# Fitting a minibinder to a charged patch on a DUF2384 protein

Charged surfaces are awkward to bind. Water already solvates them well, so a binder must replace the water it displaces with well-placed partners. This site, on a DUF2384 domain-containing protein from an Acidiferrobacteraceae bacterium, mixes arginines and acidic residues with a tyrosine and a few small or aliphatic side chains. Every structure and binding outcome below is a prediction, with no experimental measurement behind it.

The target: MHYISVESCRSPEQLTRAVLQVSEMLGMYRAELARVLGLQCGDIGTLLNDKQYLKPDTEAWQQARSFIDFYQILYKRMDGKEPEICHWLRSDNADLKGVPLLLMVDDGQLPRVRQYLLKQTRSSQ

The starting 81-residue minibinder: NPKMSKREERLLDIFIELLHDVSENGTPEERRAFVRRYLKEDPEVRAIAEKFPGQLLEKLKQDGMSPEQAAEAKADILRAL

In silico complex, binder last:
């Protein structure tokens, strides 16, 4: 599993490649990524085939940047360990009252899940 | 005018994504076997397909199937219900 910085994602192509790479590393379905980005499933296919890139000043652009930022926080918290990252995303979390991945995909709660990780990082000793 | 919940849409779209992948990489017989097995093993997805049959064709096309491919897949779903 690789570290990816949202700061290195300045062009449409760079951001598109990065979000697709994060999705693949996390073992996500195209349907799940589409919901995180506010896109339809077929749109993910066009991104994968290099037919289109994410466009600045769209919801999908902002969601992709936020999602990569969330990944950076989770990556650092789990010391880049893929089994721990993927397990955490899919395990019921008592503090969040749900499965983190599904909270982001079904309920649009990426900001809430991100904030939870930031609070945990600040309070951990 | 029933609407799919976000959960229902996700579960149906995942099934359609996997069905599309099987359709691209296999025979029609393999596609039909996949549909039968999936709907037998996932009662929730089966229930979603029964509840929203009028949305199946558009969901299949939205995933990127050709109109002909989507029609065949829809028929396989309905036959397996």
């Amino acid at each position: 599993m690789h570290y990816i910085s949202v700061e290195s994602c300045r062009s449409p192509e760079q951001l598109t490649r990065a979000v697709l790479q994060v999705s693949e590393m996390l073992g996500m379905y195209r349907a799940e990524l589409a919901r995180v980005l506010g896109l339809q499933c077929g749109d993910i296919g066009t991104l994968l085939n290099d037919k289109q890139y994410l466009k600045p000043d769209t919801e999908a652009w902002q969601q992709a940047r936020s999602f990569i930022d969330f990944y950076q926080i989770l990556y650092k918290r789990m010391d880049g360990k893929e089994p721990e990252i993927c397990h955490w995303l899919r395990s019921d979390n008592a503090d969040l009252k749900g499965v983190p991945l599904l909270l982001m995909v079904d309920d649009g709660q990426l900001p809430r899940v991100r904030q939870y990780l930031l609070k945990q990082t600040r309070s951990s000793q | 005018n029933p609407k799919m919940s976000k959960r229902e849409e996700r579960l149906l779209d995942i099934f359609i994504e996997l069905l599309h992948d099987v359709s691209e990489n296999g025979t029609p017989e393999e596609r039909r076997a996949f549909v039968r097995r999936y709907l037998k093993e996932d009662p929730e997805v089966r229930a979603i397909a029964e509840k929203f049959p009028g949305q199946l064709l558009e969901k299949l096309k939205q995933d990127g199937m050709s109109p002909e491919q989507a029609a065949e897949a829809k028929a396989d779903i309905l036959r397996a219900l």

The binder lays helix 1 across the site, with helix 4 alongside. Substitutions are always in the binder, and each round builds on the running best, initially the starting design.

## Round 1: Lys6→Phe and Glu17→Ala

In helix 1, Lys6 rests against target Asp106. Glu17 touches target Tyr29, forms a salt bridge with Arg30 and hydrogen-bonds to the backbone of Arg30 and Ala31. This variant's predicted binding is far weaker than that of the running best. No reliable pose emerges. Alanine cannot make glutamate's polar contacts, and phenylalanine offers an aspartate no charge, so either could be responsible.

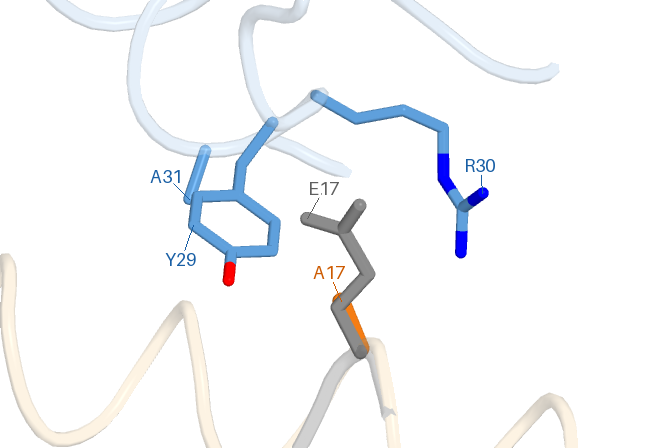
Glu17→Ala overlaid on the earlier pose near Tyr29, Arg30 and Ala31, with the old side chain gray, the new one orange and target residues blue. Only one of the repeated predictions is pictured each time, with dashes for its possible hydrogen bonds; the discussion ignores those that don't recur across predictions.

## Round 2: Arg7→Lys and Glu17→Ser

Arg7, in helix 1, only grazes target Asp106, while Glu17 holds the Tyr29–Ala31 stretch. With both substitutions in place, the binder appears to underperform the running best badly. Its placement is uncertain. Lysine keeps the charge, so suspicion falls on serine, probably too short to reach the target backbone.

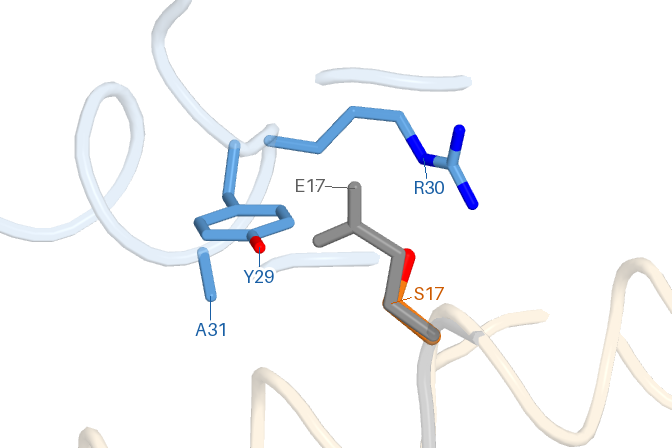
Glu17→Ser overlaid on the earlier pose, beside target Tyr29, Arg30 and Ala31.

## Round 3: Lys6→Glu and Arg7→Met

Both original residues are positive and touch target Asp106, Arg7 only lightly. The mutant should bind much less avidly than the running best. It has no dependable pose. Removing two positive charges and adding a negative one plausibly makes this end of the helix a poor neighbor for aspartate.

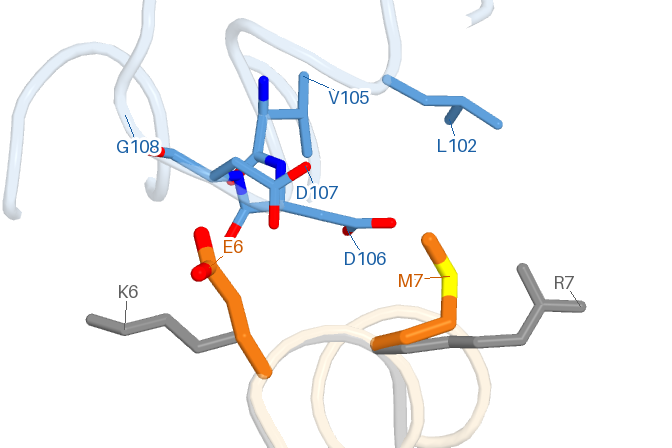
Lys6→Glu and Arg7→Met overlaid on the earlier pose, near target Leu102, Val105 and Asp106.

## Round 4: Asp13→Glu and Gln62→Ile

Asp13, in helix 1, pairs with target Arg35 and contacts Cys41. Gln62, in helix 4, shares a backbone-to-backbone hydrogen bond with target Gly42. Predicted binding worsens sharply, and the complex is not confidently modelled. A longer acid might overshoot Arg35, or branched isoleucine might disturb the backbone contact.

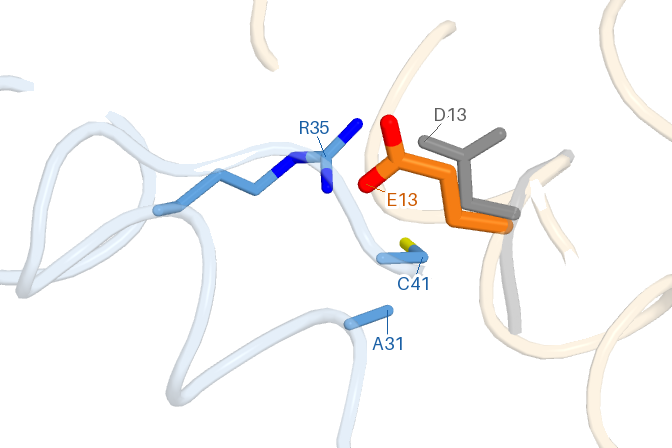
Asp13→Glu overlaid on the earlier pose, near target Ala31, Arg35 and Cys41.

## Round 5: Lys6→Met and Arg10→His

Lys6 touches target Asp106. One helical turn along, Arg10 forms a salt bridge with that aspartate and lies against Arg35, Leu102 and Val105. Computed binding for this variant is much weaker than the running best's. No convincing arrangement appears. Methionine is neutral and histidine short and mostly uncharged, so Asp106 likely loses both partners.

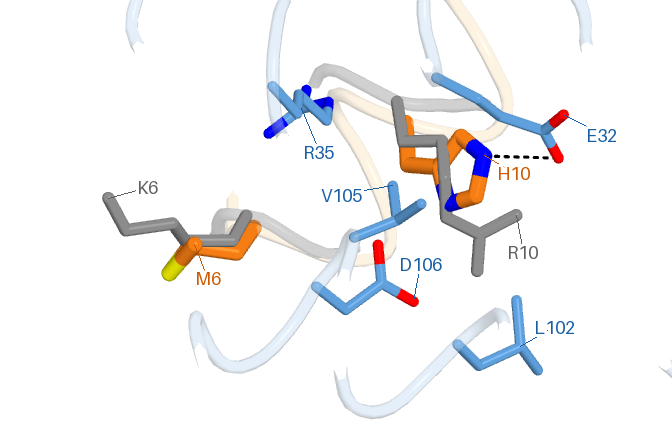
Arg10→His and Lys6→Met, with target Arg35, Leu102, Val105 and Asp106.

## Round 6: Arg7→Tyr and Ile14→Leu

Arg7 brushes target Asp106, and Ile14, in helix 1, sits against target Tyr29. With this pair, the binder is predicted to fall far short of the running best. The docking is unresolved. Leucine's different branching may fit the ring poorly, though the new tyrosine also removes a positive charge.

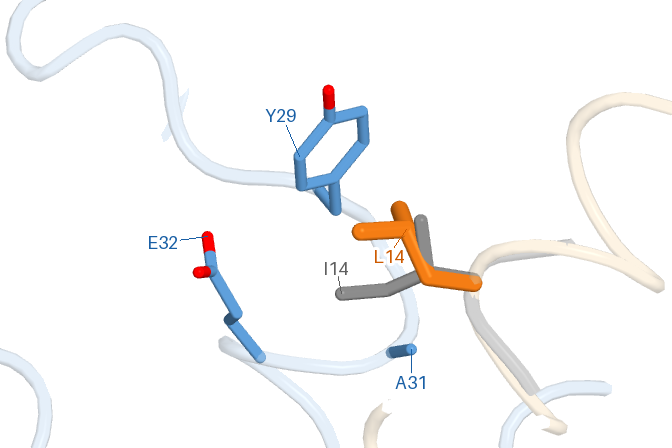
Ile14→Leu overlaid on the earlier pose, near target Tyr29, Ala31 and Glu32.

## Round 7: Lys3→Pro and Leu18→Gln

Lys3 lies in the opening loop with no lasting target contact, and Leu18, in helix 1, leans on target Tyr29. The mutant should bind more avidly than the running best, and both substitutions carry forward.

Pro3 stays clear of the target, and Gln18 only skims Tyr29. Larger changes occur elsewhere. Binder Asp63, in helix 4, gains a salt bridge with target Arg30, while Glu17 trades its own bridge for a hydrogen bond from its backbone to that arginine. Lys6 no longer rests on Asp106. Polar glutamine may favor this rearrangement, or proline may steady the start of the helix; neither is tested alone.

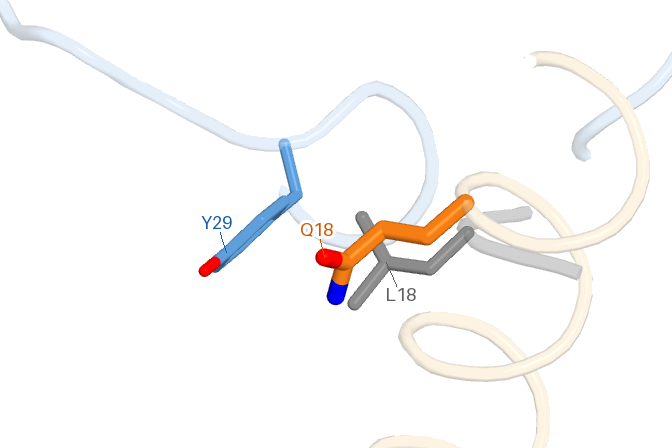
Leu18→Gln beside target Tyr29.

## Round 8: Val22→Ala and Asp63→Ala

Val22, in helix 1, has no regular target contact, while Asp63 now pairs with target Arg30. Modelled binding worsens greatly, with no trustworthy pose. Losing the salt bridge is a likely cause, although trimming valine could also loosen the binder's fold.

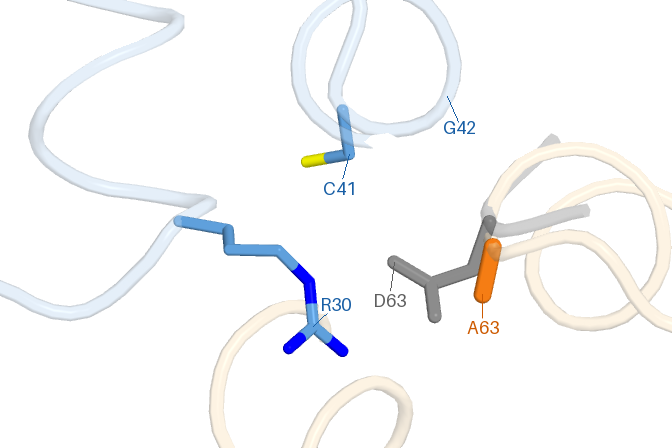
Asp63→Ala overlaid on the earlier pose, near target Arg30, Cys41 and Gly42.

## Round 9: Glu9→Ile and Glu17→Gln

Glu9, in helix 1, hydrogen-bonds through its backbone to target Arg35. Glu17 retains its hydrogen bonds to Arg30 and Ala31. This variant's expected binding is far weaker than the running best's. Its position is ill defined. Glutamine preserves length but not charge, and a carboxylate may accept backbone hydrogen bonds better. Isoleucine also removes an acid near Arg35.

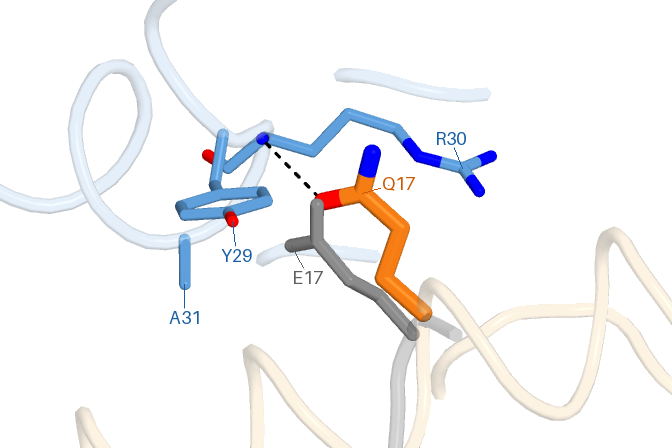
Glu17→Gln with target Tyr29, Arg30 and Ala31.

## Round 10: Glu9→Asp and Asp63→Met

Glu9's backbone meets target Arg35, and Asp63's side chain meets Arg30. With these substitutions, the binder appears to trail the running best by a wide margin.

Yet contacts do form: Asp9 makes a salt bridge with Arg35, Met63 settles against target Cys41, and Glu17 recovers its bridge to Arg30. These gains apparently cannot replace the pairing of Asp63 with Arg30.

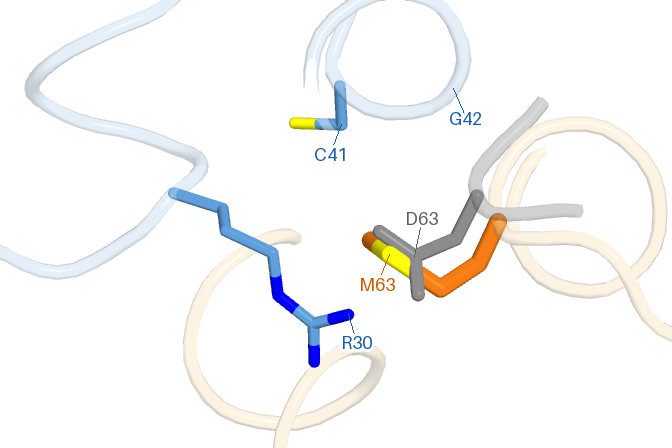
Asp63→Met with target Arg30, Cys41 and Gly42.

## Round 11: Glu17→Trp and Asp63→Met

Both original acids engage target Arg30, and Glu17 also reaches Tyr29 and Ala31. The mutant should bind far less avidly than the running best. No credible pose results. Two hydrophobic replacements probably leave the arginine short of polar partners, and tryptophan may crowd the backbone.

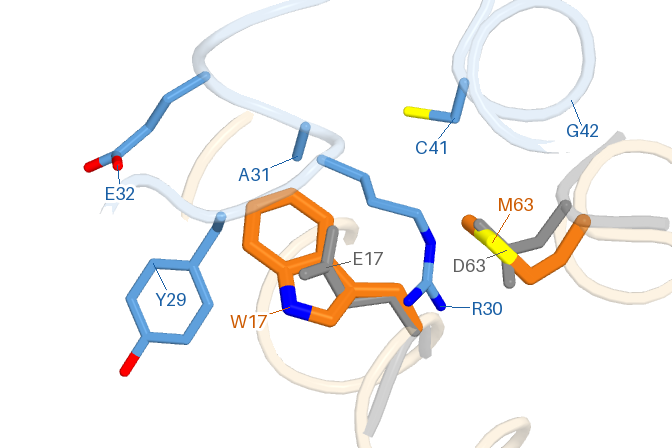
Glu17→Trp and Asp63→Met overlaid on the earlier pose, near target Tyr29, Arg30, Ala31 and Cys41.

## Round 12: Glu17→Gln and Asp63→Ser

The same two partners of target Arg30 become neutral polar residues. Predicted binding drops steeply, and the pose is again uncertain. Both replacements can form hydrogen bonds, which suggests that polarity without negative charge is insufficient here.

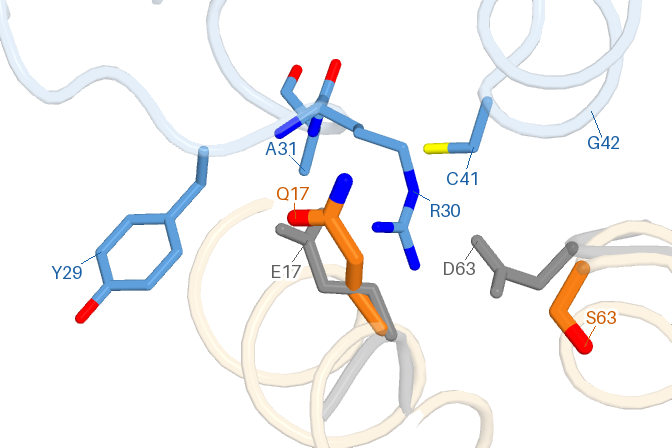
Glu17→Gln and Asp63→Ser overlaid on the earlier pose, near target Arg30, Ala31 and Cys41.

## Round 13: Ser66→Glu and Gln69→Glu

Ser66 sits in the loop after helix 4 and Gln69 in helix 5, neither in sustained contact with the target. This variant's computed binding is stronger than that of the running best, so it takes over.

Neither glutamate makes a steady contact either, so direct interactions do not explain the gain. Extra negative charge might attract the site's arginines from a distance or stabilize the start of helix 5.

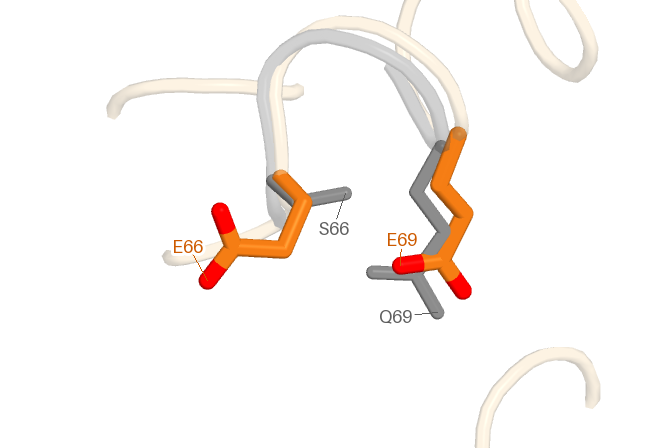
Ser66→Glu and Gln69→Glu, with no target residue close enough to draw.

## Round 14: Lys61→Arg and Asp63→Ala

In helix 4, Lys61 has no consistent target contact, whereas Asp63 pairs with target Arg30. With both changed, the binder is predicted to underperform the running best severely. It finds no reliable placement. Since lysine to arginine is conservative, the missing aspartate is the likelier cause.

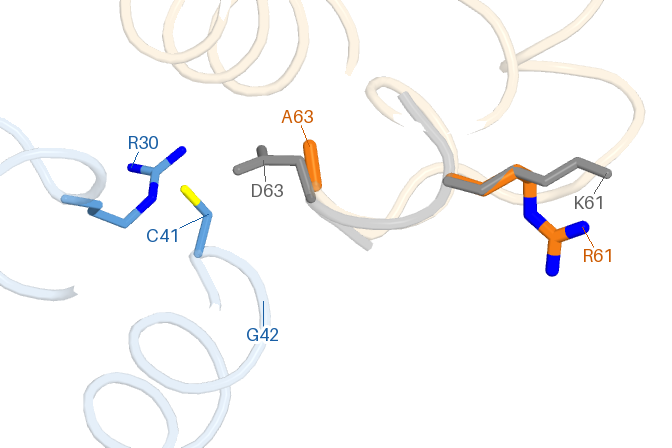
Asp63→Ala and Lys61→Arg overlaid on the earlier pose, near target Arg30, Cys41 and Gly42.

## Round 15: Ile14→Val and Glu17→Asp

Both original residues touch target Tyr29, and Glu17 hydrogen-bonds to Arg30 and Ala31. The mutant should bind much less avidly than the running best. The modelled arrangement is doubtful. Each side chain keeps its character but loses a carbon, suggesting that reach matters at one or both positions.

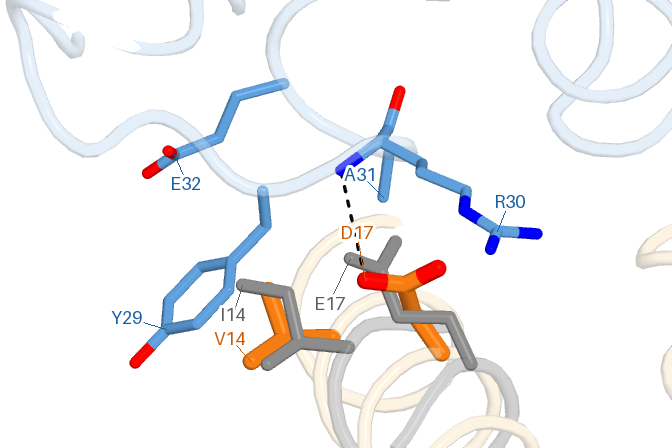
Glu17→Asp and Ile14→Val with target Tyr29, Arg30, Ala31 and Glu32.

## Round 16: Leu19→Ala and Asp63→Ala

Leu19, in helix 1, makes no persistent target contact; Asp63 bridges to target Arg30. Expected binding worsens markedly.

Ala19 remains off the interface, and Ala63 just brushes target Cys41 and Gly42. Glu17 regains its salt bridge with Arg30 but loses its backbone hydrogen bond to it. As in round 10, that bridge seems inadequate compensation, though losing leucine may also hurt the fold.

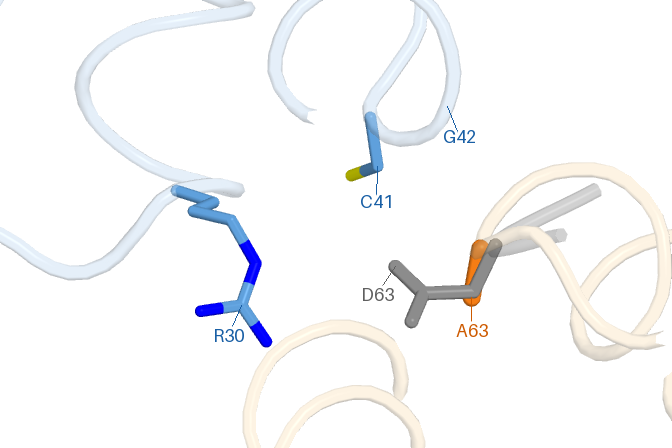
Asp63→Ala with target Arg30, Cys41 and Gly42.

## Round 17: Asp42→Asn and Asp63→Ala

Binder Asp42 lies in a loop without stable target contacts, and Asp63 pairs with target Arg30. This variant's predicted binding is far weaker than the running best's.

Neither replacement holds onto the target. Ala63 has now fared poorly with four different companion substitutions, strongly suggesting that its lost salt bridge is the common cause.

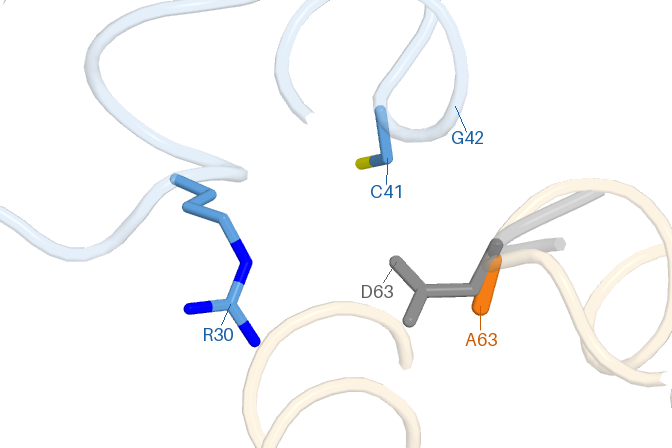
Asp63→Ala near target Arg30, Cys41 and Gly42.

## Round 18: Glu17→Tyr and Gln18→Tyr

In the running best, both residues lie against target Tyr29, with Glu17 also bonded to Arg30 and Ala31. With two tyrosines in place, the binder appears to lag far behind. No clear pose forms. Any ring stacking presumably fails to offset the added bulk and lost carboxylate.

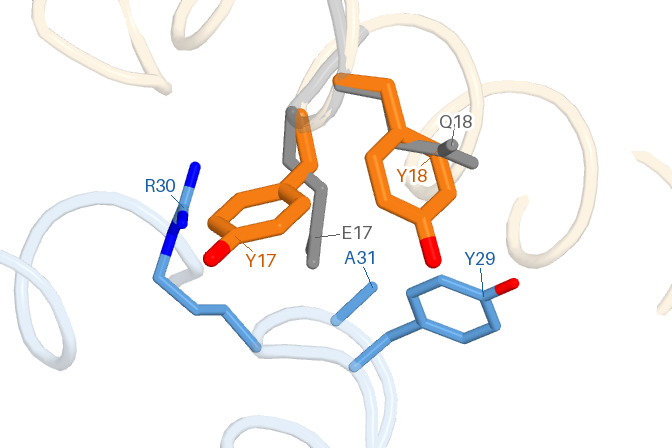
Glu17→Tyr and Gln18→Tyr overlaid on the earlier pose, near target Tyr29, Arg30 and Ala31.

## Round 19: Arg10→Tyr and Ile14→Phe

Arg10 contacts target Leu102 and forms a salt bridge with Asp106, while Ile14 meets Tyr29. The mutant should bind far less avidly than the running best. Its docking is unreliable. Tyrosine, like histidine earlier, lacks arginine's dependable charge, and phenylalanine may be too large.

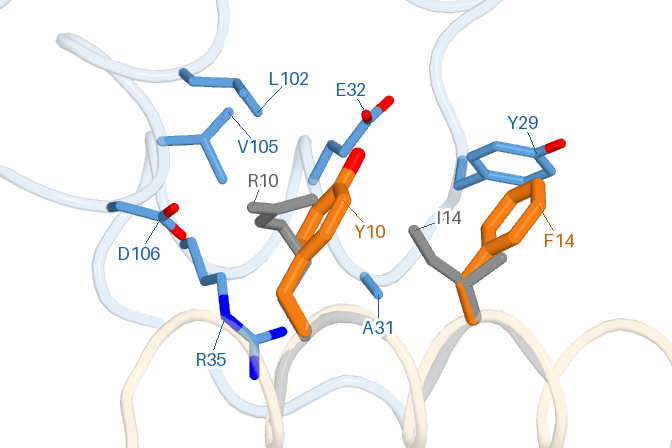
Arg10→Tyr and Ile14→Phe overlaid on the earlier pose, near target Tyr29, Arg35, Leu102 and Asp106.

## The best design

The round 13 design finishes on top, carrying Lys3→Pro, Leu18→Gln, Ser66→Glu and Gln69→Glu. It is predicted to bind far better than the start, with a confidently modelled interface.

Its sequence: NPPMSKREERLLDIFIEQLHDVSENGTPEERRAFVRRYLKEDPEVRAIAEKFPGQLLEKLKQDGMEPEEAAEAKADILRAL

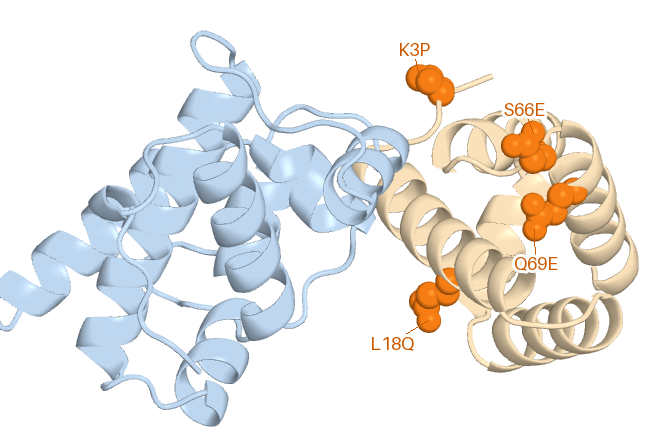
The final complex, with the target pale blue, the binder pale orange and side chains that differ from the start as orange spheres.

## What this target wants

The predictions favor acids around target Arg30: binder Asp63 and Asp21 for salt bridges, and Glu17 to reach the backbone of Arg30 and Ala31. Evidence is strongest for positions 17 and 63, although substitutions always come in pairs, and Asp21 is never varied.

Elsewhere, the modelled interface uses Asp13 against target Arg35 and Cys41, and positive side chains near target Asp106, with Arg10 forming a salt bridge and Lys6 bonding to its backbone. Ile14 and Gln18 cover target Tyr29, while Gln62's backbone meets Gly42. Binder Lys59 remains near target Arg35, a possible repulsion left untested.

The predictions argue against neutralizing these charged contacts, shortening Glu17, reshaping Ile14 or adding aromatic bulk along helix 1. They favor preserving charge and reach at the interface while exploring its edges and the positions beyond.